# Recognition of ribosomal protein uS8 by an antibody Fv

The target is uS8, a protein of the small ribosomal subunit, from the Parcubacteria group. Its site consists largely of loops, one offering an aspartate and another a lysine, an asparagine and a tyrosine, with helices alongside.

Target sequence: MHDPIADMLISIKNAGNAGKSTAVVPFSKMKETIATVLFQNGFIASYAKKGKKVVKTLELGIAFDGKQPRVANVARVSKPSKRVYIKAAEIKLVKNGYGLLVLSTPKGVMTGAEARKAQVGGEALFKIW

Starting Fv: VH: QVQLVQSGAEVKKPGASVKVSCKAFGYTFTDYGMHWVRQAPGQGLEWVGWINTEDGDTRYAQKFQGRVTMTRDTSISTAYMELSRLRSDDTAVYYCARWYVDFEIEALDYWGQGTMVTVSS VL: DIQMTQSPSSVSASVGDRVTIACQASQSILDKLNWYQQRPGKAPQLLIYKASNLYSGVPSRFSGSGSGTDFTLTINSLQPEDFATYYCQQNLRPPGTFGGGTKLEIK

Predicted structure:
């Protein structure tokens, strides 16, 4: 079972643990949308779509707190083989608010905080901290 | 009412260790992380580190990595910061501060009274 | 690390004055900036969160503005209790670095 979102998250974690400044993954609009959310919340330093018409990649700048990577770990919640949906009222903070829950909702891909404020539930994609 | 009460002032010699406690009152201790911030005499605020009070995970400022250990005891709602191999430039007031997080606010909303640590030969 | 630079380092003002304090980040922190007030001999207190939102119980004479890299704290009609040191802090990502502080003194 292929999981492109899980592959992206693992690439970020692994690049950080290796001290690399970037991670490169195959481009998709969903990955770019996720990268926007991660960038806006300080989990990656940058993101850029690269390549030509047929072969496109997404380059992700890795965020560091000094020499320590910002991303300590990731956890895939919803998987292609088993989707997980949660209601707005069930959304909880990740790691005392240090981490982030990312959801796909009818109003777009957003954080748990945004989804709770908007009072929308959705597919719980992953946690990152 | 939320209150953070810290242990009393300490005088230490260079090379020693100090352990400062911070007891929380008036809220569920494990719902919020605890930050430690220090202030040398006449100087600004310096972030030392953070502990997740629920699971014990920590993050330390690079300059303290290897010398600081943050722990907590959830049964008595108390966070601890231990700084080892003390130097004279570790002389400062050490504050604990609650990292208040809800779905709107993320800030250090309540601070302990501070603990003066003096390192002198 | 994200560097936070405050200016001025000190300011002298009179009761009733309007005072503006600046804070600049070395890279964009969006709106993820908090302001704290520290009175002499006291622990800091939260003043403003998310660049512009007053914390509960903070007088309306305080206001914050800015986004990205440039932020300001403004005190309208300065009161005697406002003579303190003010710190900005970014909270986009660890370490949550503080500015160097701005000491507000009575003239």
């Amino acid at each position: 079972m292929h999981d492109p979102i899980a592959d992206m998250l693992i690439s970020i974690k692994n690049a950080g643990n290796a001290g690399k400044s970037t991670a490169v993954v195959p481009f998709s609009k969903m990955k770019e949308t996720i990268a926007t959310v991660l960038f806006q919340n300080g989990f990656i330093a940058s993101y850029a779509k690269k390549g030509k018409k047929v072969v496109k990649t997404l380059e992700l700048g890795i965020a560091f707190d000094g020499k320590q990577p910002r991303v300590a770990n990731v956890a895939r919640v919803s998987k292609p083989s088993k989707r997980v949906y949660i209601k707005a009222a069930e959304i909880k903070l990740v790691k005392n608010g240090y981490g982030l829950l990312v959801l796909s909702t009818p109003k777009g891909v957003m954080t748990g905080a945004e989804a709770r404020k908007a009072q929308v539930g959705g597919e719980a994609l992953f946690k990152i901290w | 009412q939320v209150q953070l009460v810290q242990s009393g002032a300490e005088v230490k010699k260079p090379g020693a260790s100090v352990k400062v406690s911070c007891k929380a009152f008036g809220y569920t201790f494990t719902d919020y992380g605890m930050h430690w911030v220090r202030q040398a005499p006449g100087q600004g605020l310096e972030w030392v580190g953070w502990i997740n009070t629920e699971d014990g995970d920590t993050r330390y400022a690079q300059k303290f990595q290897g010398r600081v250990t943050m722990t907590r005891d959830t049964s008595i709602s108390t966070a601890y910061m231990e700084l080892s191999r003390l130097r004279s430039d570790d002389t400062a007031v050490y504050y604990c501060a609650r990292w208040y997080v809800d779905f709107e606010i993320e800030a250090l909303d309540y601070w302990g009274q501070g603990t003066m640590v003096t390192v002198s030969s | 690390d994200i560097q936070m630079t405050q200016s001025p380092s000190s300011v002298s003002a009179s009761v009733g004055d309007r005072v503006t304090i600046a804070c600049q980040a070395s890279q964009s922190i969006l709106d993820k900036l908090n302001w704290y007030q520290q009175r002499p001999g006291k622990a800091p207190q939260l003043l403003i969160y998310k660049a512009s939102n007053l914390y509960s119980g903070v007088p309306s004479r305080f206001s914050g503005s800015g986004s990205g890299t440039d932020f300001t704290l403004t005190i309208n009609s300065l009161q005697p209790e406002d003579f303190a040191t003010y710190y900005c802090q970014q909270n986009l990502r660890p370490p949550g670095t503080f500015g160097g502080g701005t000491k507000l003194e009575i003239k």

All structures and binding effects here are computed, not measured, and may be mistaken. Binder residues carry H: or L: for the heavy or light chain, target residues have no prefix, and numbering is sequential along each chain.

## CDR-L3 and the heavy-chain loops

The first mutant changes H:Glu54 to Asp and L:Pro95 to Arg. The glutamate grazes Asn96, and the proline rests on Asp65. According to the prediction, the pair holds the target better, and it becomes the current lead. L:Arg95 adds a salt bridge to Asp65, the likely benefit, although H:Asp57 loses its bridge to Lys95.

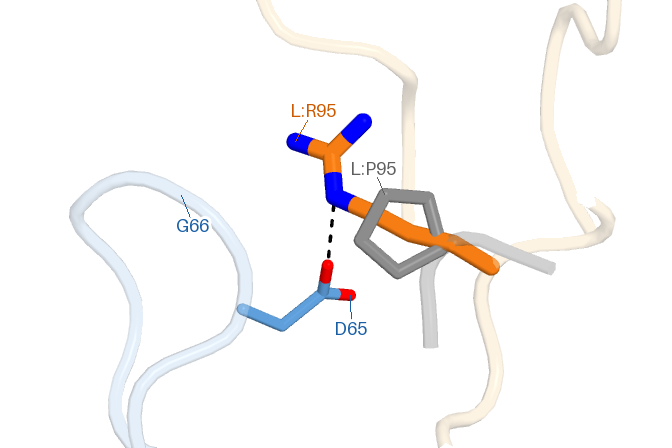
L:Pro95 (gray) to Arg (orange), with the target's Asp65 and Gly66 in blue. Only one of the repeated predictions is pictured each time, with dashes for its possible hydrogen bonds; the text counts only contacts that most of the models share.

Next come L:Leu92 to Tyr and L:Arg93 to Asn. The leucine lies against Asn41 and Gly42, while the arginine skims Gly42, Phe64 and their neighbours. Scoring suggests poorer binding. The tyrosine hydrogen-bonds to the Phe39 backbone but gives up Asn41, and the asparagine makes only glancing contact. Either change could be responsible.

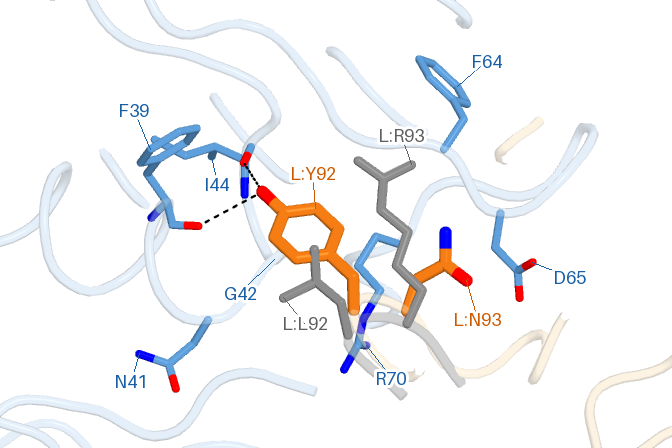
L:Leu92 to Tyr and L:Arg93 to Asn, near Phe39, Gly42 and Asp65.

H:Asp54 to Gly, at the edge of Asn96, accompanies H:Phe103 to Tyr, whose original ring covers Ile91 to Leu93, Gly112, Ala113 and Arg116. In the model, this mutant performs like the current lead and is not kept. A hydrogen bond to the Ile91 backbone may offset the tyrosine's reduced packing.

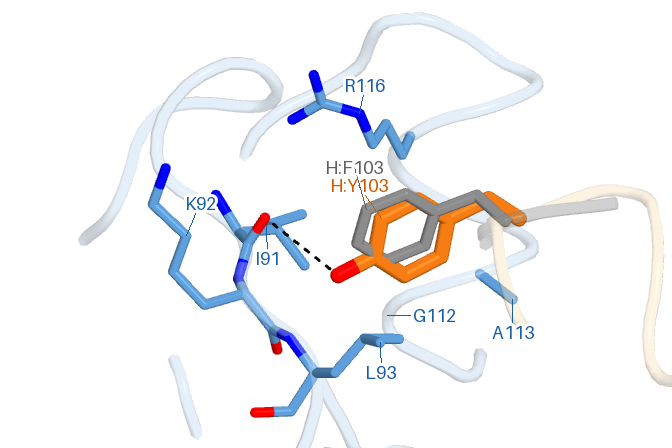
H:Phe103 to Tyr, beside Ile91, Ala113 and Arg116.

L:Arg93 to Gln and L:Arg95 to Pro replace a lightly engaged arginine and the one paired with Asp65. The predicted hold is far weaker. No reliable pose emerges, so lost attraction to Asp65 is only a plausible explanation.

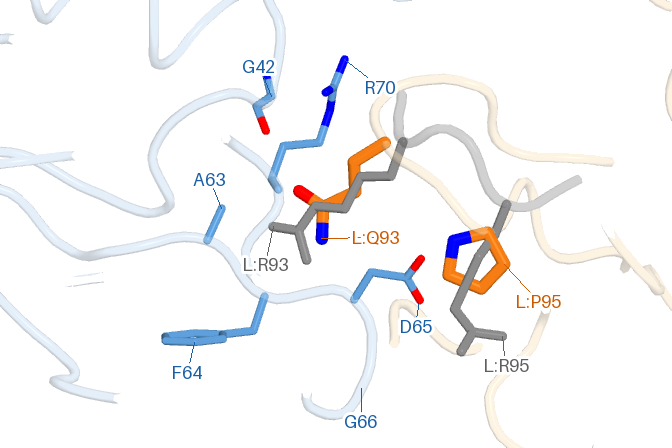
L:Arg93 to Gln and L:Arg95 to Pro, with Phe64, Asp65 and Arg70.

H:Asn52 to Asp alters a residue brushing Lys95 and Asn96, and L:Pro94 to Arg one seated on Arg70 and Tyr98. Scoring the pair suggests better binding, and both are carried forward. H:Asp52 settles against Lys95 and Asn96, and H:Asp57 regains its salt bridge. L:Arg94 hydrogen-bonds to Asn41 and the Gly97 backbone, but approaches the like-charged Arg70. The closer fit around Lys95 may be what helps.

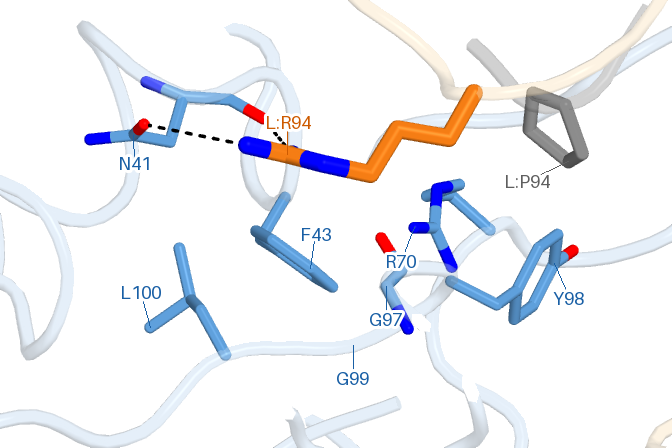
L:Pro94 to Arg, among Asn41, Arg70, Gly97 and Tyr98.

## Along CDR-H3

H:Trp99 to Thr shrinks a residue that only grazes Asn96 and Gly97. The mutant is predicted to fall far short of the current lead and has no dependable pose. Such slight contacts do not explain this; the tryptophan may support the loop's shape.

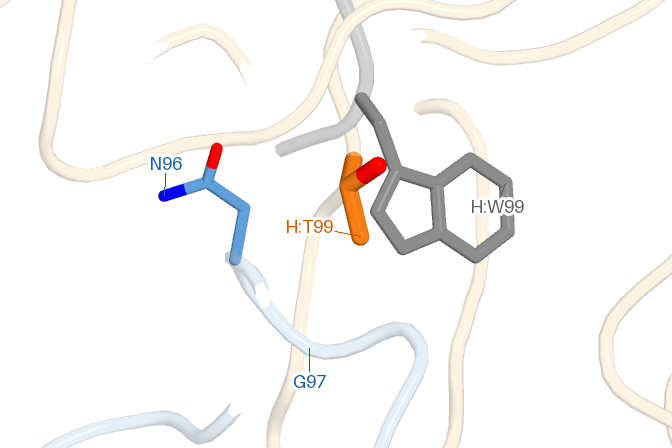
H:Trp99 to Thr, near Asn96 and Gly97.

H:Trp99 to Ser removes the same ring, while L:Arg95 to Met removes a salt bridge to Asp65 and a hydrogen bond to Gln68. According to the prediction, the binder holds far less well. Methionine touches Asp65 and Tyr98, but L:Arg93 loses its bonds to Gly42, Phe64 and Asp65. Loop support and charge pairing may both suffer.

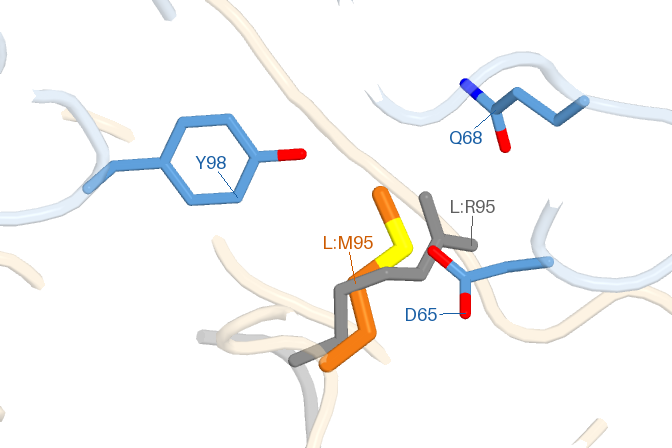
L:Arg95 to Met, with Asp65, Gln68 and Tyr98.

H:Phe103 to Gly deletes a ring that now leans only on Arg116. Scoring suggests better binding, and this becomes the current lead. Glycine scarcely reaches Ala113, Glu114 and Lys117, while L:Leu30 gains contact with Phe39. The contacts give no clear reason, though less bulk may let the Fv settle differently.

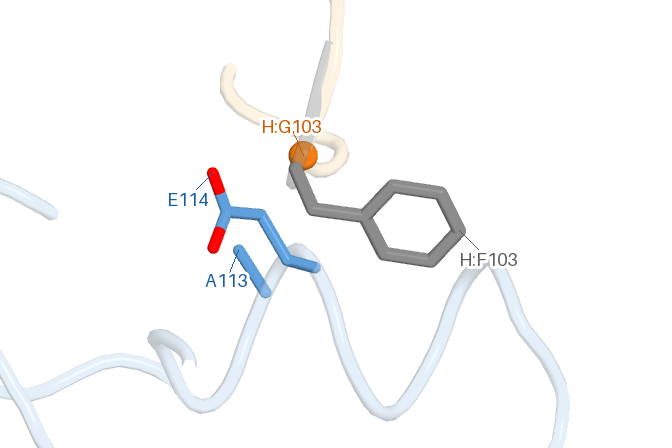
H:Phe103 to Gly near Ala113 and Glu114, with the old binder laid onto the new pose.

## CDR-L3 between Asn41 and Tyr98

L:Leu92 to Phe, against Gly42, is paired with L:Arg94 to Pro, which removes the hydrogen bonds to Asn41 and Gly97. The modelled binder matches the current lead, which stays. Phenylalanine keeps the Gly42 contact, and proline's packing against Arg70 and Tyr98 perhaps compensates for the missing bonds.

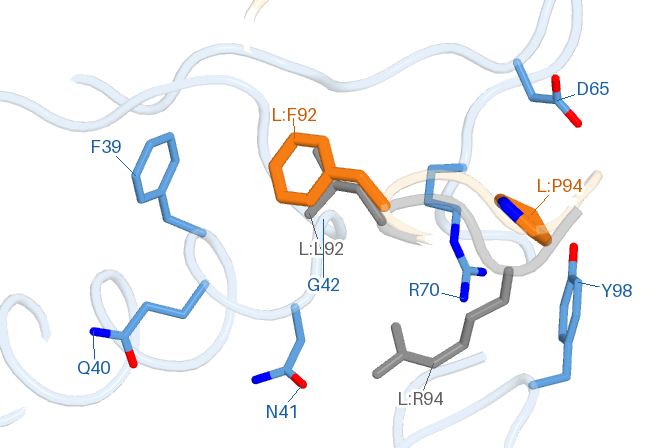
L:Leu92 to Phe and L:Arg94 to Pro, with Gly42, Arg70 and Tyr98.

L:Arg94 to Ser gives up the same bonds, this time alone. The predicted hold is no better or worse, and the change is not adopted. Serine hydrogen-bonds to Asp65 instead, so the arginine's network appears dispensable.

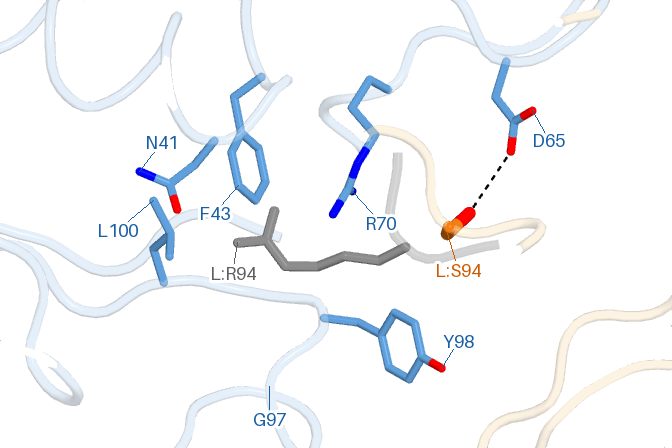
L:Arg94 to Ser, near Asn41, Asp65 and Arg70.

L:Arg94 to Met again removes that network, together with L:Arg93 to Ser, where the arginine bonds to the Phe64 backbone and pairs with Asp65. Scoring suggests much poorer binding. Serine merely rests on Asp65, and methionine on Tyr98. Since position 94 tolerates other residues, losing L:Arg93 is the likelier cause, though it is not isolated.

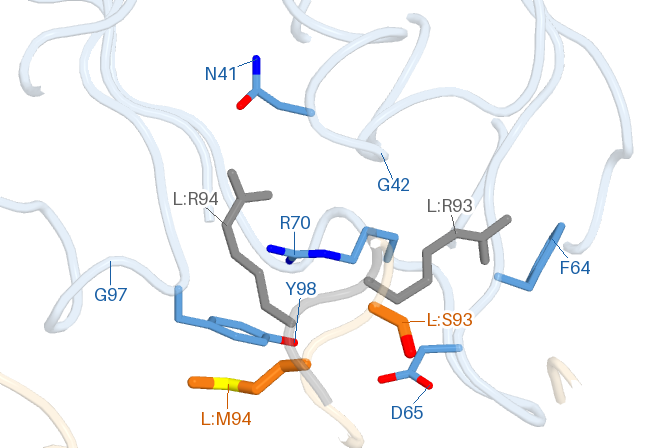
L:Arg93 to Ser and L:Arg94 to Met, with Phe64, Asp65 and Tyr98.

## Around Asn96 and across the light chain

H:Gly33 to Gln adds a side chain where the binder only just meets Asn96. This mutant greatly underperforms the current lead in the prediction. Glutamine presses on Asn96, while H:Thr53 loses its backbone bond to that residue and H:Arg59 its packing against Tyr98. Crowding is the probable cause.

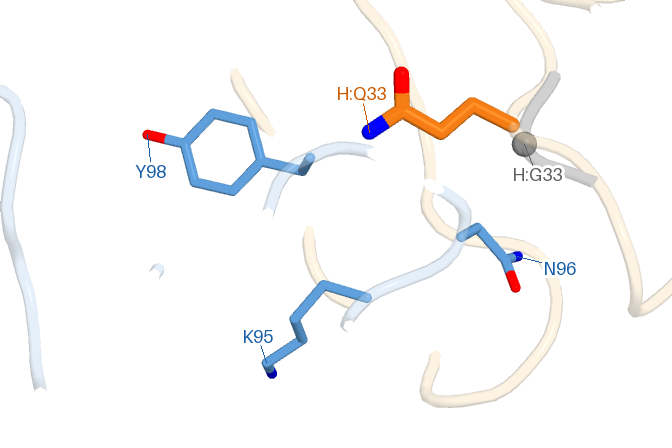
H:Gly33 to Gln, beside Lys95, Asn96 and Tyr98.

H:Gly33 to Thr, at the same spot, comes with L:Arg95 to His, where the arginine lies against Asp65. The pair is predicted to hold the target far worse. Histidine hydrogen-bonds to Asp65, yet the same H:Thr53 and H:Arg59 contacts disappear. This again suggests little room at position 33, although the histidine may contribute.

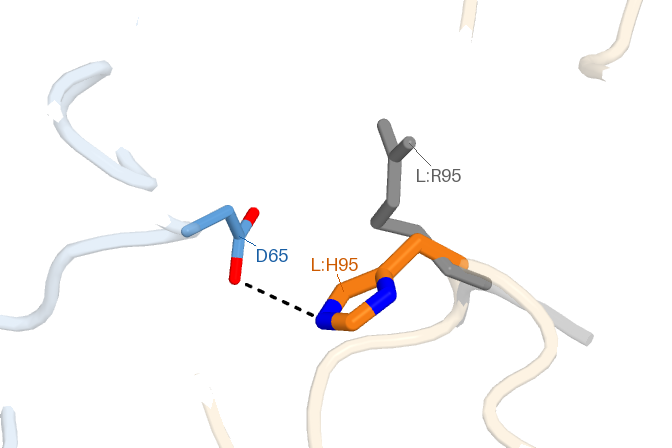
L:Arg95 to His, facing Asp65.

H:Asp52 to Ser replaces a residue lying on Lys95, and L:Arg94 to Pro trades away the bonds to Asn41 and Gly97. Scoring suggests better binding, and both enter the current lead. Proline sits on Arg70 and Tyr98. Serine hydrogen-bonds to Asn96, as the backbones of H:Asp31 and H:Asp54 now do, and this fuller enclosure probably explains the gain.

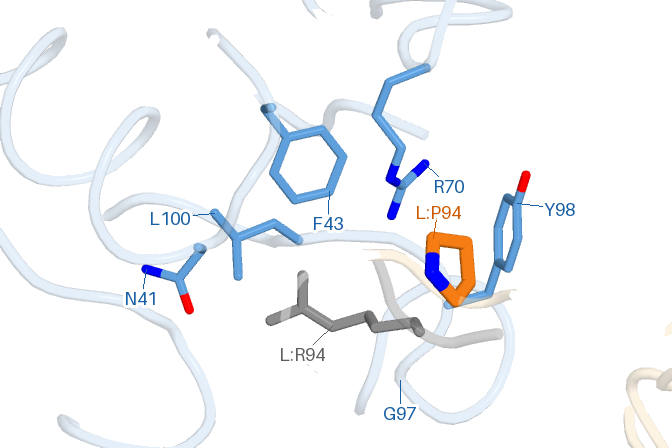
L:Arg94 to Pro, with Asn41, Arg70 and Tyr98.

L:Leu30 to Asp and L:Arg93 to Ile replace a leucine on Phe39 and Gln40 and an arginine bonded to the Gly42 and Phe64 backbones. The mutant is predicted to underperform the current lead. Aspartate finds no lasting partner, and isoleucine touches Asp65 and Arg70 but has no side-chain donor for those bonds. Both losses may matter.

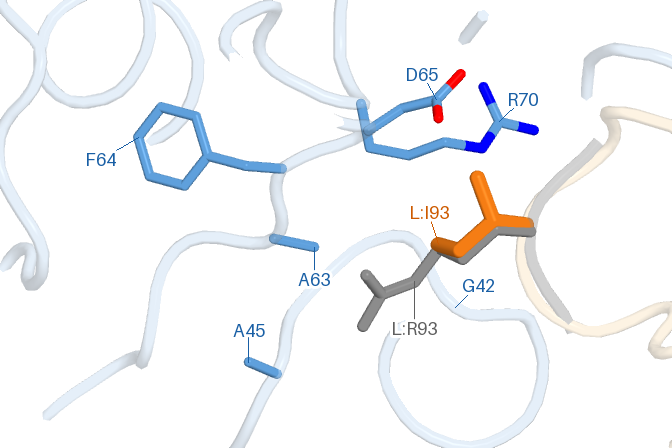
L:Arg93 to Ile, among Gly42, Phe64, Asp65 and Arg70.

H:Asp54 to Leu alters a residue whose backbone bonds to Asn96, and L:Leu92 to Ser one that covers Gly42. According to the prediction, the hold becomes far weaker. The backbone bond survives, but serine hardly reaches Gly42, and H:Asp57 no longer lies against Lys95. Lost packing, or less negative charge near Lys95, could account for it.

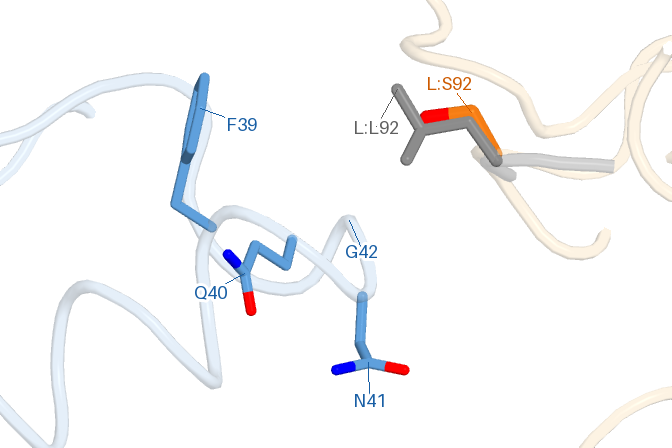
L:Leu92 to Ser, near Asn41 and Gly42.

## What the site asks of a binder

The best design overall is the mutant combining H:Asp52 to Ser with L:Arg94 to Pro. It differs from the start by H:Ser52, H:Asp54, H:Gly103 and L:Arg95, and is predicted to bind far better, with a confidently modelled interface.

Final Fv: VH: QVQLVQSGAEVKKPGASVKVSCKAFGYTFTDYGMHWVRQAPGQGLEWVGWISTDDGDTRYAQKFQGRVTMTRDTSISTAYMELSRLRSDDTAVYYCARWYVDGEIEALDYWGQGTMVTVSS VL: DIQMTQSPSSVSASVGDRVTIACQASQSILDKLNWYQQRPGKAPQLLIYKASNLYSGVPSRFSGSGSGTDFTLTINSLQPEDFATYYCQQNLRPRGTFGGGTKLEIK

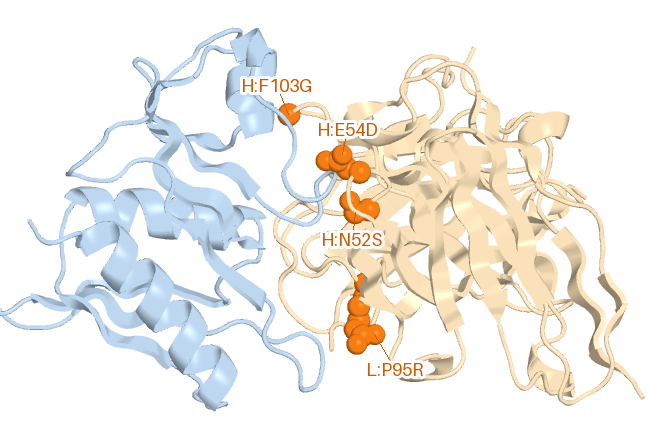
The final complex, with the target pale blue, the binder pale orange and side chains that differ from the start as orange spheres.

The predictions favor a heavy chain that surrounds Asn96 with hydrogen bonds, from backbone groups and the small hydroxyl side chains of H:Ser52 and H:Thr53. H:Asp55 and H:Asp57 supply negative charge for Lys95, while H:Trp50 and H:Arg59 cover Tyr98. Glycine is preferred at H:33 and H:103, and tryptophan at H:99 despite its slight contact.

In the light chain, they favor arginine at L:95 to pair with Asp65, arginine at L:93 to reach the target's backbone, and hydrophobic residues at L:30 and L:92 against Phe39 to Gly42, although these preferences all rest on paired changes. L:94 is more permissive, accepting proline, arginine or serine. The predictions argue against adding bulk at H:33, shrinking H:Trp99, making the light-chain leucines at the interface polar, or giving up L:Arg93 or L:Arg95.